How does a small protein grip a surface where oily side chains lie among polar groups and exposed backbone? Covering the oily parts is favorable, but each polar group cut off from water needs a new hydrogen-bond partner. That is the problem posed by our target, a formylmethanofuran dehydrogenase subunit E domain-containing protein from a Nitrospinota bacterium.

Target sequence: MTETNWKQDFFSKAEPIAMRDPLAAVLGAIADDEPIYYEYSDCVKVAGHACASVTTAFMMTKVALKELYGNEVPVRGEIDVRYAGARDQGANGPIGQVIQFLTGAAIETGFHGLGGRFVRADRFTYDDDFEGGDGITAEYTRLDTGAKVSVVANPSVIPMDEEVLGYSNYIAKVIQGIATDDEREKFYEYWQGKNREILLADHPGVFEVTKLS

Starting minibinder, 74 residues: MLYEKRLPLPSGQEYVIQIEIDDETTEEQIDRTVDILRDMLHNSFQGLKGIDEEMEEVQKALKENLEELKEENR

A model of the two together, with the target as the first chain:
């Protein structure tokens, strides 16, 4: 079996999100009651890159689902998500795409169901009128109970080693294809180091989870 | 020359922009570098206020420094 050789060893170190998916099961992609595991690297595939926004989208969804479901395995496609922001501003589009991927909550282009069941469309909303908190904000609702949580994520509070933070200044050379091998590796230490901290370091104050109902 | 500009971060740290130019640097190269940094800052530090204004100041300062370097090396 061919597997992706990720350059970063930490992509596989985060615990996957286990999801039950009744649509996948009823159509025979997976056995009844067998979960599907969503790894961080799957989000990298969906987004086409690994950045702080993609990593935050994965982690904020993980903490939201833990609050909503506790020790139960979350149910993909039975979650509603309200995202604070317009779909075409900043990184909202890519963040929302990762959240849609994980939760099965899709925008209007999602699966419309079979006989009124297994609907994924219109479960995710980019809401420009939703002000949110001081950070990336989404509300997650489990449809079977109506339980709702809000997550406000602010990974910018995470400190970085000053030398590594300075390596960010190589980005222009890297993007333009003129960086040396050493300069590229230093830039990757900055860029992927931030992703590693968001994914694995469990920094206090990055995610604020609030039970709304 | 090495241009530096410092920005406060929500972590309490100070972000230091560092851009090197010389008398062979073009205005187009400055524009590209500034655009790349602006986009990186927006991606890396979502919610940090004033990024666009600060990068406009960086762009202007770099072009002024370029003109001075060209005058010195005539």
């Amino acid at each position: 079996m061919t597997e992706t050789n990720w350059k970063q060893d930490f992509f596989s170190k985060a615990e996957p999100i286990a999801m039950r998916d009744p649509l996948a099961a009823v159509l025979g992609a997976i056995a009844d009651d067998e979960p599907i595991y969503y790894e961080y690297s799957d989000c990298v595939k969906v987004a086409g890159h690994a950045c702080a926004s993609v990593t935050t989208a994965f982690m904020m969804t993980k903490v939201a689902l833990k609050e909503l479901y506790g020790n139960e395995v979350p149910v993909r496609g039975e979650i509603d998500v309200r995202y604070a922001g317009a779909r075409d501003q900043g990184a909202n589009g890519p963040i929302g795409q990762v959240i849609q991927f994980l939760t099965g909550a899709a925008i209007e282009t999602g699966f419309h169901g079979l006989g009124g069941r297994f609907v994924r469309a219109d479960r995710f909303t980019y809401d420009d009128d939703f002000e949110g908190g001081d950070g990336i904000t989404a509300e997650y609702t489990r449809l079977d109970t109506g339980a709702k949580v809000s997550v406000v994520a602010n990974p910018s509070v995470i400190p970085m080693d000053e030398e590594v933070l300075g390596y960010s200044n190589y980005i222009a050379k890297v993007i333009q294809g003129i960086a040396t091998d050493d300069e590229r590796e230093k830039f990757y230490e900055y860029w992927q180091g931030k992703n590693r901290e968001i994914l694995l370091a469990d920094h206090p104050g990055v995610f604020e989870v609030t039970k709304l109902s | 020359m090495l241009y530096e500009k410092r920005l406060p971060l929500p972590s309490g740290q100070e972000y230091v922009i560092q851009i090197e130019i010389d008398d062979e640097t073009t205005e187009e190269q400055i524009d590209r570098t500034v655009d790349i940094l602006r986009d990186m800052l927006h991606n890396s530090f979502q919610g940090l206020k004033g990024i666009d204004e600060e990068m406009e100041e960086v762009q202007k300062a770099l072009k002024e420094n370029l003109e001075e370097l060209k005058e010195e090396n005539r």

Every structure and outcome here is computed, and none is confirmed by experiment. Each candidate is made from the best design so far, the reference, and compared with it. Mutations are always in the binder, and target residues are identified as such.

## Candidate 1: M40->F

M40, on the binder's first helix, rests against target S168 and I171. Does M40->F strengthen or weaken the modelled complex?

Result: It does neither. The ring also reaches target Y190 and W191, but binder N43 loses its packing on target C51 and W191, so gains may offset losses. The start remains the reference.

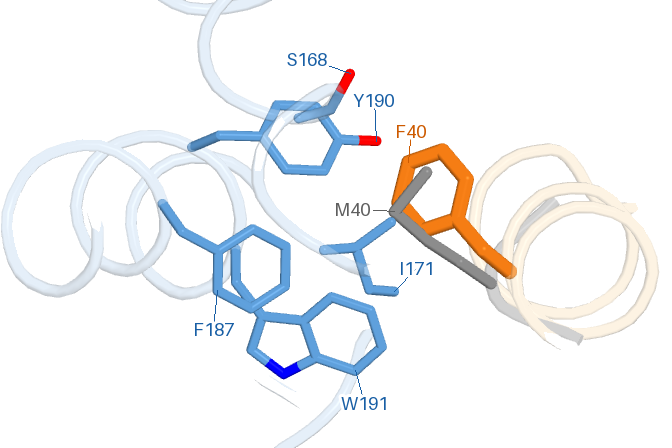
M40->F, with the old side chain gray, the new one orange, and target S168, I171, F187, Y190 and W191 blue. In every panel, a dashed line is a polar contact in that particular model; only those that persist from model to model count as bonds in the text.

## Candidate 2: Q46->P

Q46, in the loop after that helix, touches target I136. Does Q46->P reduce the predicted affinity?

Result: No, it raises it greatly, giving a new reference. Proline nestles against target A52, S53, I136 and P155, while the backbones of binder H42 and N43 gain hydrogen bonds to target S53 and A52, respectively. Proline restricts backbone rotation, which plausibly holds the end of the helix in place.

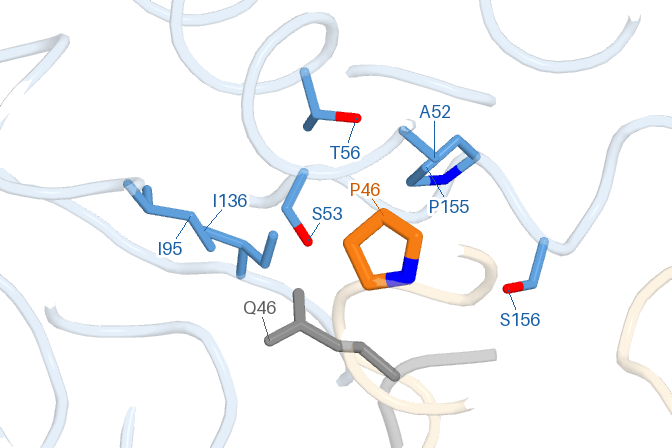
Q46->P among target A52, S53, I136 and P155.

## Candidate 3: L37->M, H42->L, P46->F

On the first helix, L37 grazes target I171, and H42 touches target G90 and hydrogen-bonds through its backbone to target S53. P46 occupies the patch just described. Where does the variant with L37->M, H42->L and P46->F land in predicted binding?

Result: On par with the reference, which stays. L42 has no lasting contact, and binder N43 loses its backbone bonds. F46 keeps much of proline's packing and adds a backbone bond to target S156, perhaps compensating.

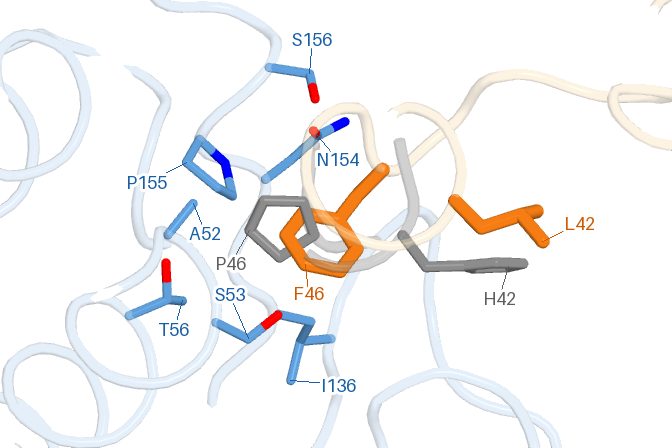
P46->F and H42->L with target A52, S53, I136, P155 and S156.

## Candidate 4: Q18->H, S44->I, L48->N

Strand residue Q18 brushes target N169, and loop residue L48 brushes target S156. On the helix, S44 lies against target Y190, W191 and K194, hydrogen-bonding to the tyrosine and lysine. In which direction do Q18->H, S44->I and L48->N push predicted binding?

Result: Steeply downward. H18 and N48 lose touch, and I44 keeps the aromatic contacts without the hydrogen bonds. The missing serine hydroxyl is a reasonable suspect, though it is not tested alone.

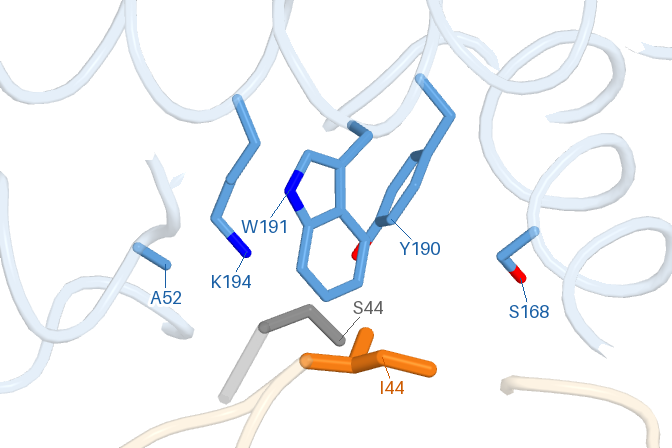
S44->I beside target Y190, W191 and K194.

## Candidate 5: Y15->F

Y15, on the second strand, touches and hydrogen-bonds to target S168. Is Y15->F expected to increase affinity?

Result: No; no change is expected. Phenylalanine gives up the bond but lies against target L165 and S168, suggesting that this hydroxyl is dispensable.

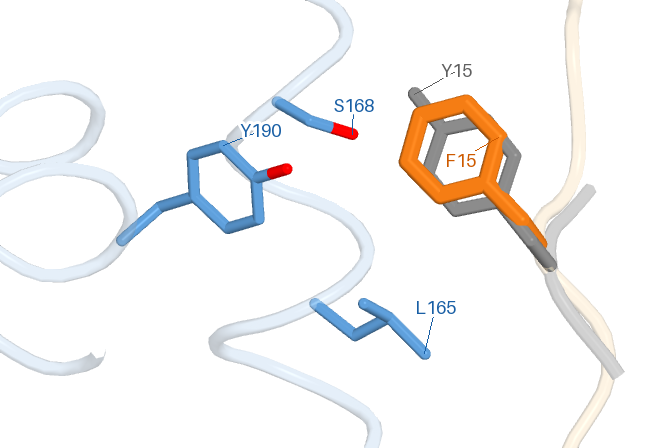
Y15->F beside target L165, S168 and Y190.

## Candidate 6: H42->R

Return to H42, with its packing on target G90 and its backbone bond to target S53. Is H42->R likely to harm binding?

Result: Yes, harm is predicted. Arginine finds no stable partner, and binder N43 loses its backbone bonds to target A52 and S53. Candidate 3 loses those bonds too without a net penalty, so the contacts are an incomplete explanation; arginine's length or charge may matter.

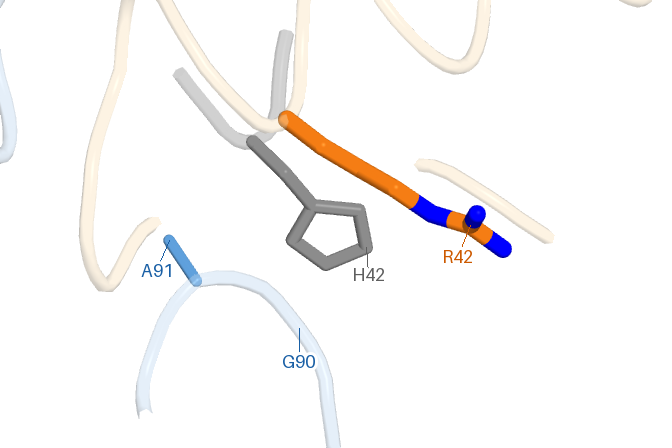
H42->R near target G90 and A91.

## Candidate 7: Y15->T

Y15 still sets its ring and hydroxyl against target S168. Does Y15->T, which removes the ring, strengthen or weaken the predicted complex?

Result: Neither. Threonine only skims target L165 and S168, so even the ring appears to contribute little. The reference keeps tyrosine.

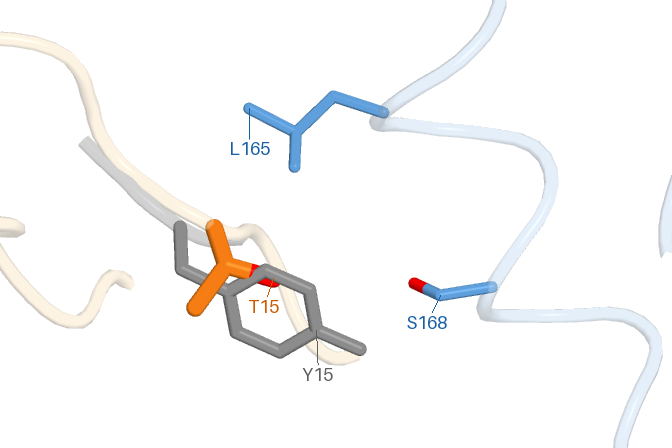
Y15->T near target L165 and S168.

## Candidate 8: N43->M

N43, late in the first helix, contacts target C51 and W191 and pairs its backbone with that of target A52 and S53. Does N43->M reduce the computed affinity?

Result: No, it raises it, and this becomes the reference. Methionine preserves those interactions and reaches target H49. A flexible, nonpolar chain probably suits these sulfur-bearing and aromatic neighbors better than an amide does.

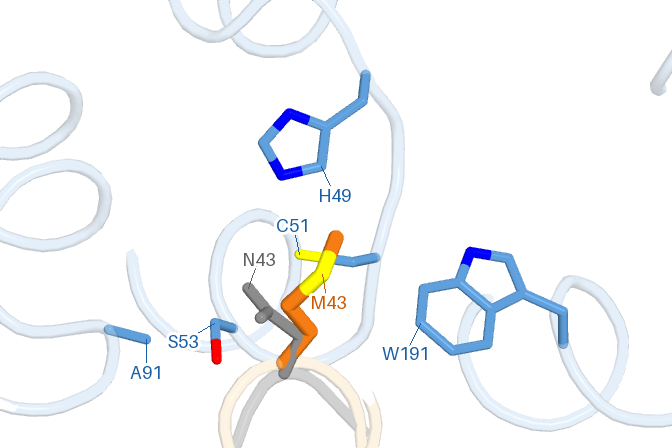
N43->M among target H49, C51, S53 and W191.

## Candidate 9: M40->F beside M43

With M43 a helical turn away, M40 touches target S168, I171 and W191. Where does M40->F land in predicted binding relative to this reference?

Result: Below it. The ring adds target F187 and Y190, but binder V16 and Q18 lose their backbone bonds to target N169. Perhaps the bulk tolerated beside N43 displaces the binder beside M43. A mutation's effect can depend on its neighbors.

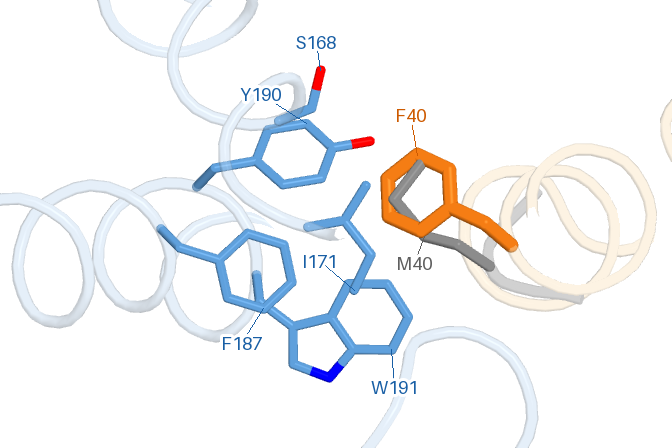
M40->F among target S168, I171, F187, Y190 and W191.

## Candidate 10: M40->F, M43->Q, G47->Q

M40 and M43 both lean on target W191, while loop residue G47 grazes target G135 and I136. In which direction do M40->F, M43->Q and G47->Q push modelled binding?

Result: Downward. Q47 gains hydrogen bonds to target D134 and N154, but Q43 loses the backbone pairing and nearly all of methionine's packing. Since M40->F is already unfavorable alone, we cannot assign the glutamines a share.

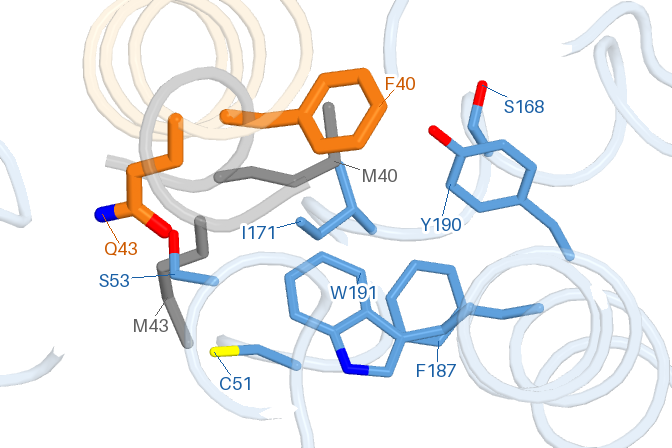
M40->F and M43->Q with target C51, S53, I171, Y190 and W191.

## Candidate 11: S11->W, M43->Y, F45->Y

Loop residue S11 pairs its backbone with target S156 and touches target V157 and P159. M43 meets target H49, C51 and W191, and loop residue F45 meets target K194. Are S11->W, M43->Y and F45->Y expected to increase affinity?

Result: No; a large decrease is expected. Each larger side chain finds contacts, yet backbone pairing with target S156 and A52 disappears. Crowding is plausible, though no single mutation can be blamed.

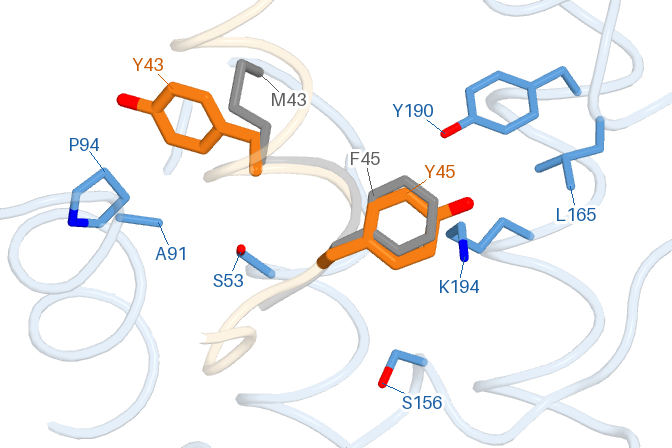
M43->Y and F45->Y with target S53, A91, P94, S156 and K194.

## Candidate 12: I17->S

I17, on the second strand, scarcely reaches target N169. Is I17->S likely to harm binding?

Result: No, it is predicted to be neutral. Serine makes the same marginal contact, so the interface probably asks little of this side chain. The reference is unchanged.

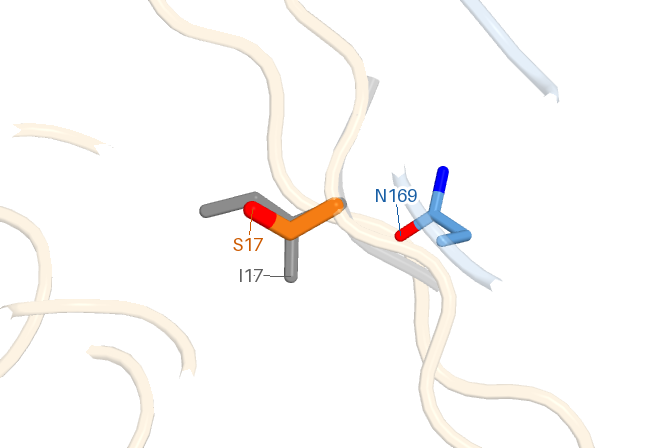
I17->S near target N169.

## Candidate 13: P46->L

P46 sits against target A52, S53, I136 and P155. Does P46->L strengthen or weaken the modelled complex?

Result: It weakens it greatly. Leucine gains a backbone bond to target S156 but misses target P155, and binder H42 and M43 lose backbone bonds to target S53. Shape seems to matter beyond oiliness: proline and candidate 3's phenylalanine both reach target P155, whereas glutamine and leucine do not.

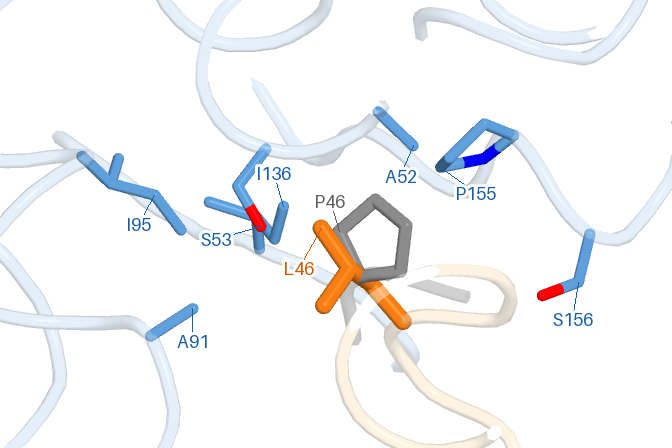
P46->L among target A52, S53, I136, P155 and S156.

## Candidate 14: I17->S, M40->T, E54->F

I17 brushes target N169, M40 contacts target S168, I171 and W191, and E54, on the second helix, has no consistent target partner. Do I17->S, M40->T and E54->F reduce predicted affinity?

Result: No, they raise it, and all three enter the reference. T40 retains target I171 and W191, and binder L37 settles onto that isoleucine. S17 remains marginal and F54 stays off the interface. A smaller residue at 40 may let the helix seat better, but only I17->S has been tried alone, so an indirect effect of F54 remains possible.

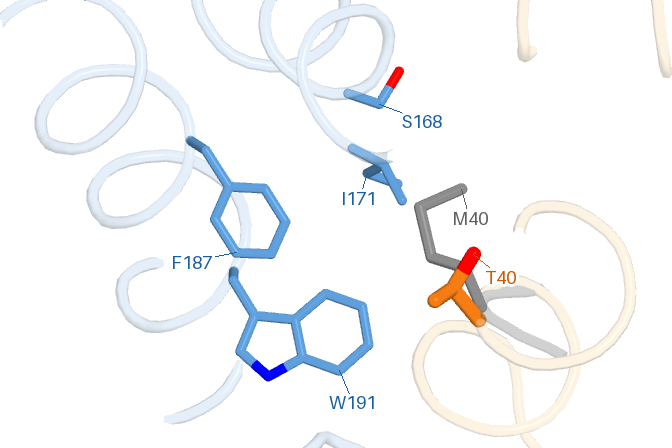
M40->T among target S168, I171, F187 and W191.

## Candidate 15: S11->N, F45->M, G47->K

In the loops, S11 meets target S156, V157 and P159, F45 rests on target K194, and G47 skims target G135 and I136. Where does the variant with S11->N, F45->M and G47->K land in predicted binding?

Result: On par, so the reference stands. N11 hydrogen-bonds to the backbone of target V157 and I158, and K47 to target A84 and N92. Pairing with target S156 is lost and M45 makes only glancing contact, so the changes may cancel.

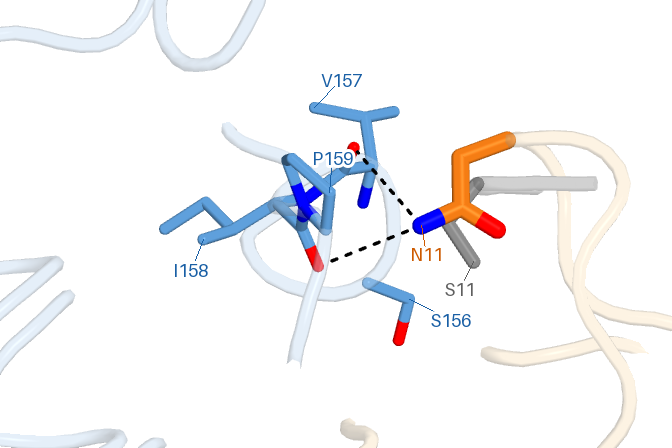
S11->N beside target S156, V157, I158 and P159.

## Candidate 16: S17->Q

S17 lies just within reach of target N169. In which direction does S17->Q push computed binding?

Result: Nowhere; it stays put. Glutamine hydrogen-bonds to target N169, but that bond may simply replace comparable ones with water.

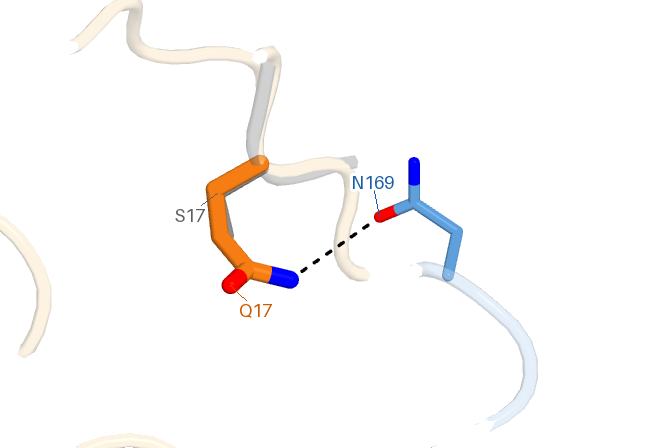
S17->Q near target N169.

## Candidate 17: L9->V

L9, on the first strand, leans on target L165. Is L9->V expected to increase affinity?

Result: No; no change is expected. The shorter valine loses the contact, which apparently carries little weight.

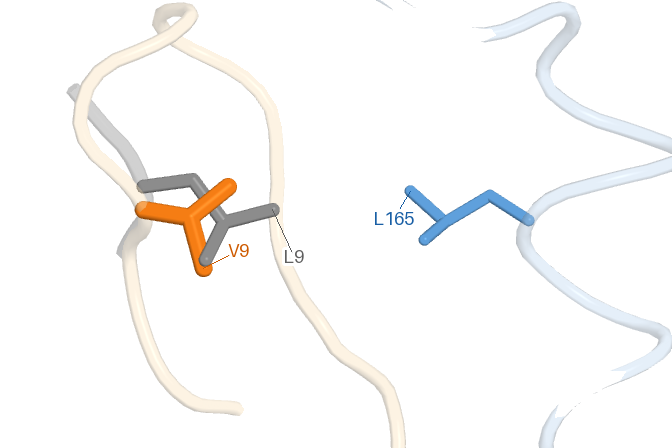
L9->V near target L165.

## Candidate 18: Q13->W

Q13, on the second strand, lies against target P159 and L165 and hydrogen-bonds to target E162 and the backbone of target M160. Is Q13->W likely to harm binding?

Result: Yes, severe harm is predicted. Tryptophan touches target P159 and D161 but makes neither hydrogen bond. A slender amide that can both donate and accept probably suits this polar stretch better than a bulky ring.

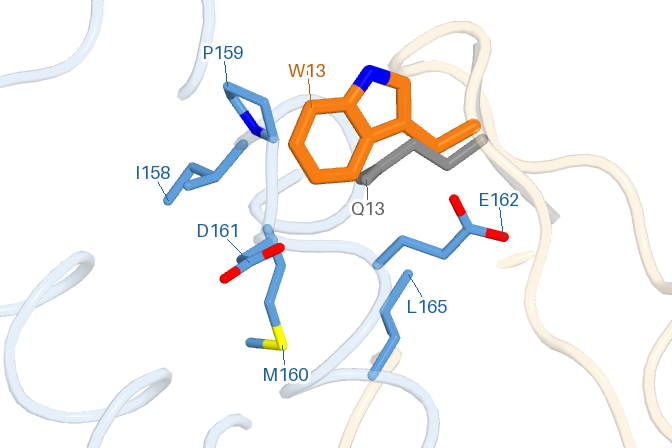
Q13->W among target P159, M160, D161, E162 and L165.

## What does this target want?

The best design overall is candidate 14, which carries I17->S, M40->T, N43->M, Q46->P and E54->F and is predicted to bind far better than the start.

Final sequence: MLYEKRLPLPSGQEYVSQIEIDDETTEEQIDRTVDILRDTLHMSFPGLKGIDEFMEEVQKALKENLEELKEENR

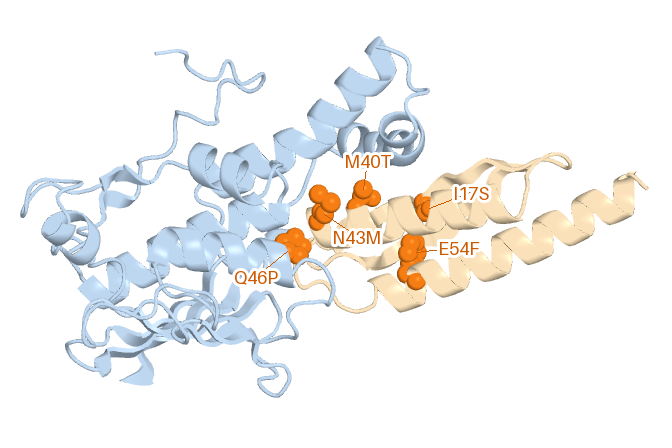
The final complex, with the target pale blue, the binder pale orange and the side chains that differ from the start as orange spheres.

The predictions favor a close fit around the end of the binder's first helix. Proline at 46, against target A52, S53, I136 and P155, and flexible, nonpolar methionine at 43, against target H49, C51 and W191, each have the support of a single mutation. They also favor keeping histidine at 42 and a hydrogen-bonding glutamine at 13. Small hydroxyl-bearing residues, T40 and S44, look suitable beside the target's aromatic rings, though that evidence comes from combined mutations. Binder positions 9, 15 and 17 tolerate the substitutions tried.

The predictions disfavor leucine or glutamine at 46, arginine at 42, tryptophan at 13, phenylalanine at 40 beside M43, and larger aromatics at 11, 43 and 45 together. In these models extra contacts alone promise little, and the favored side chains fill the available space while preserving the hydrogen bonds to the target's backbone.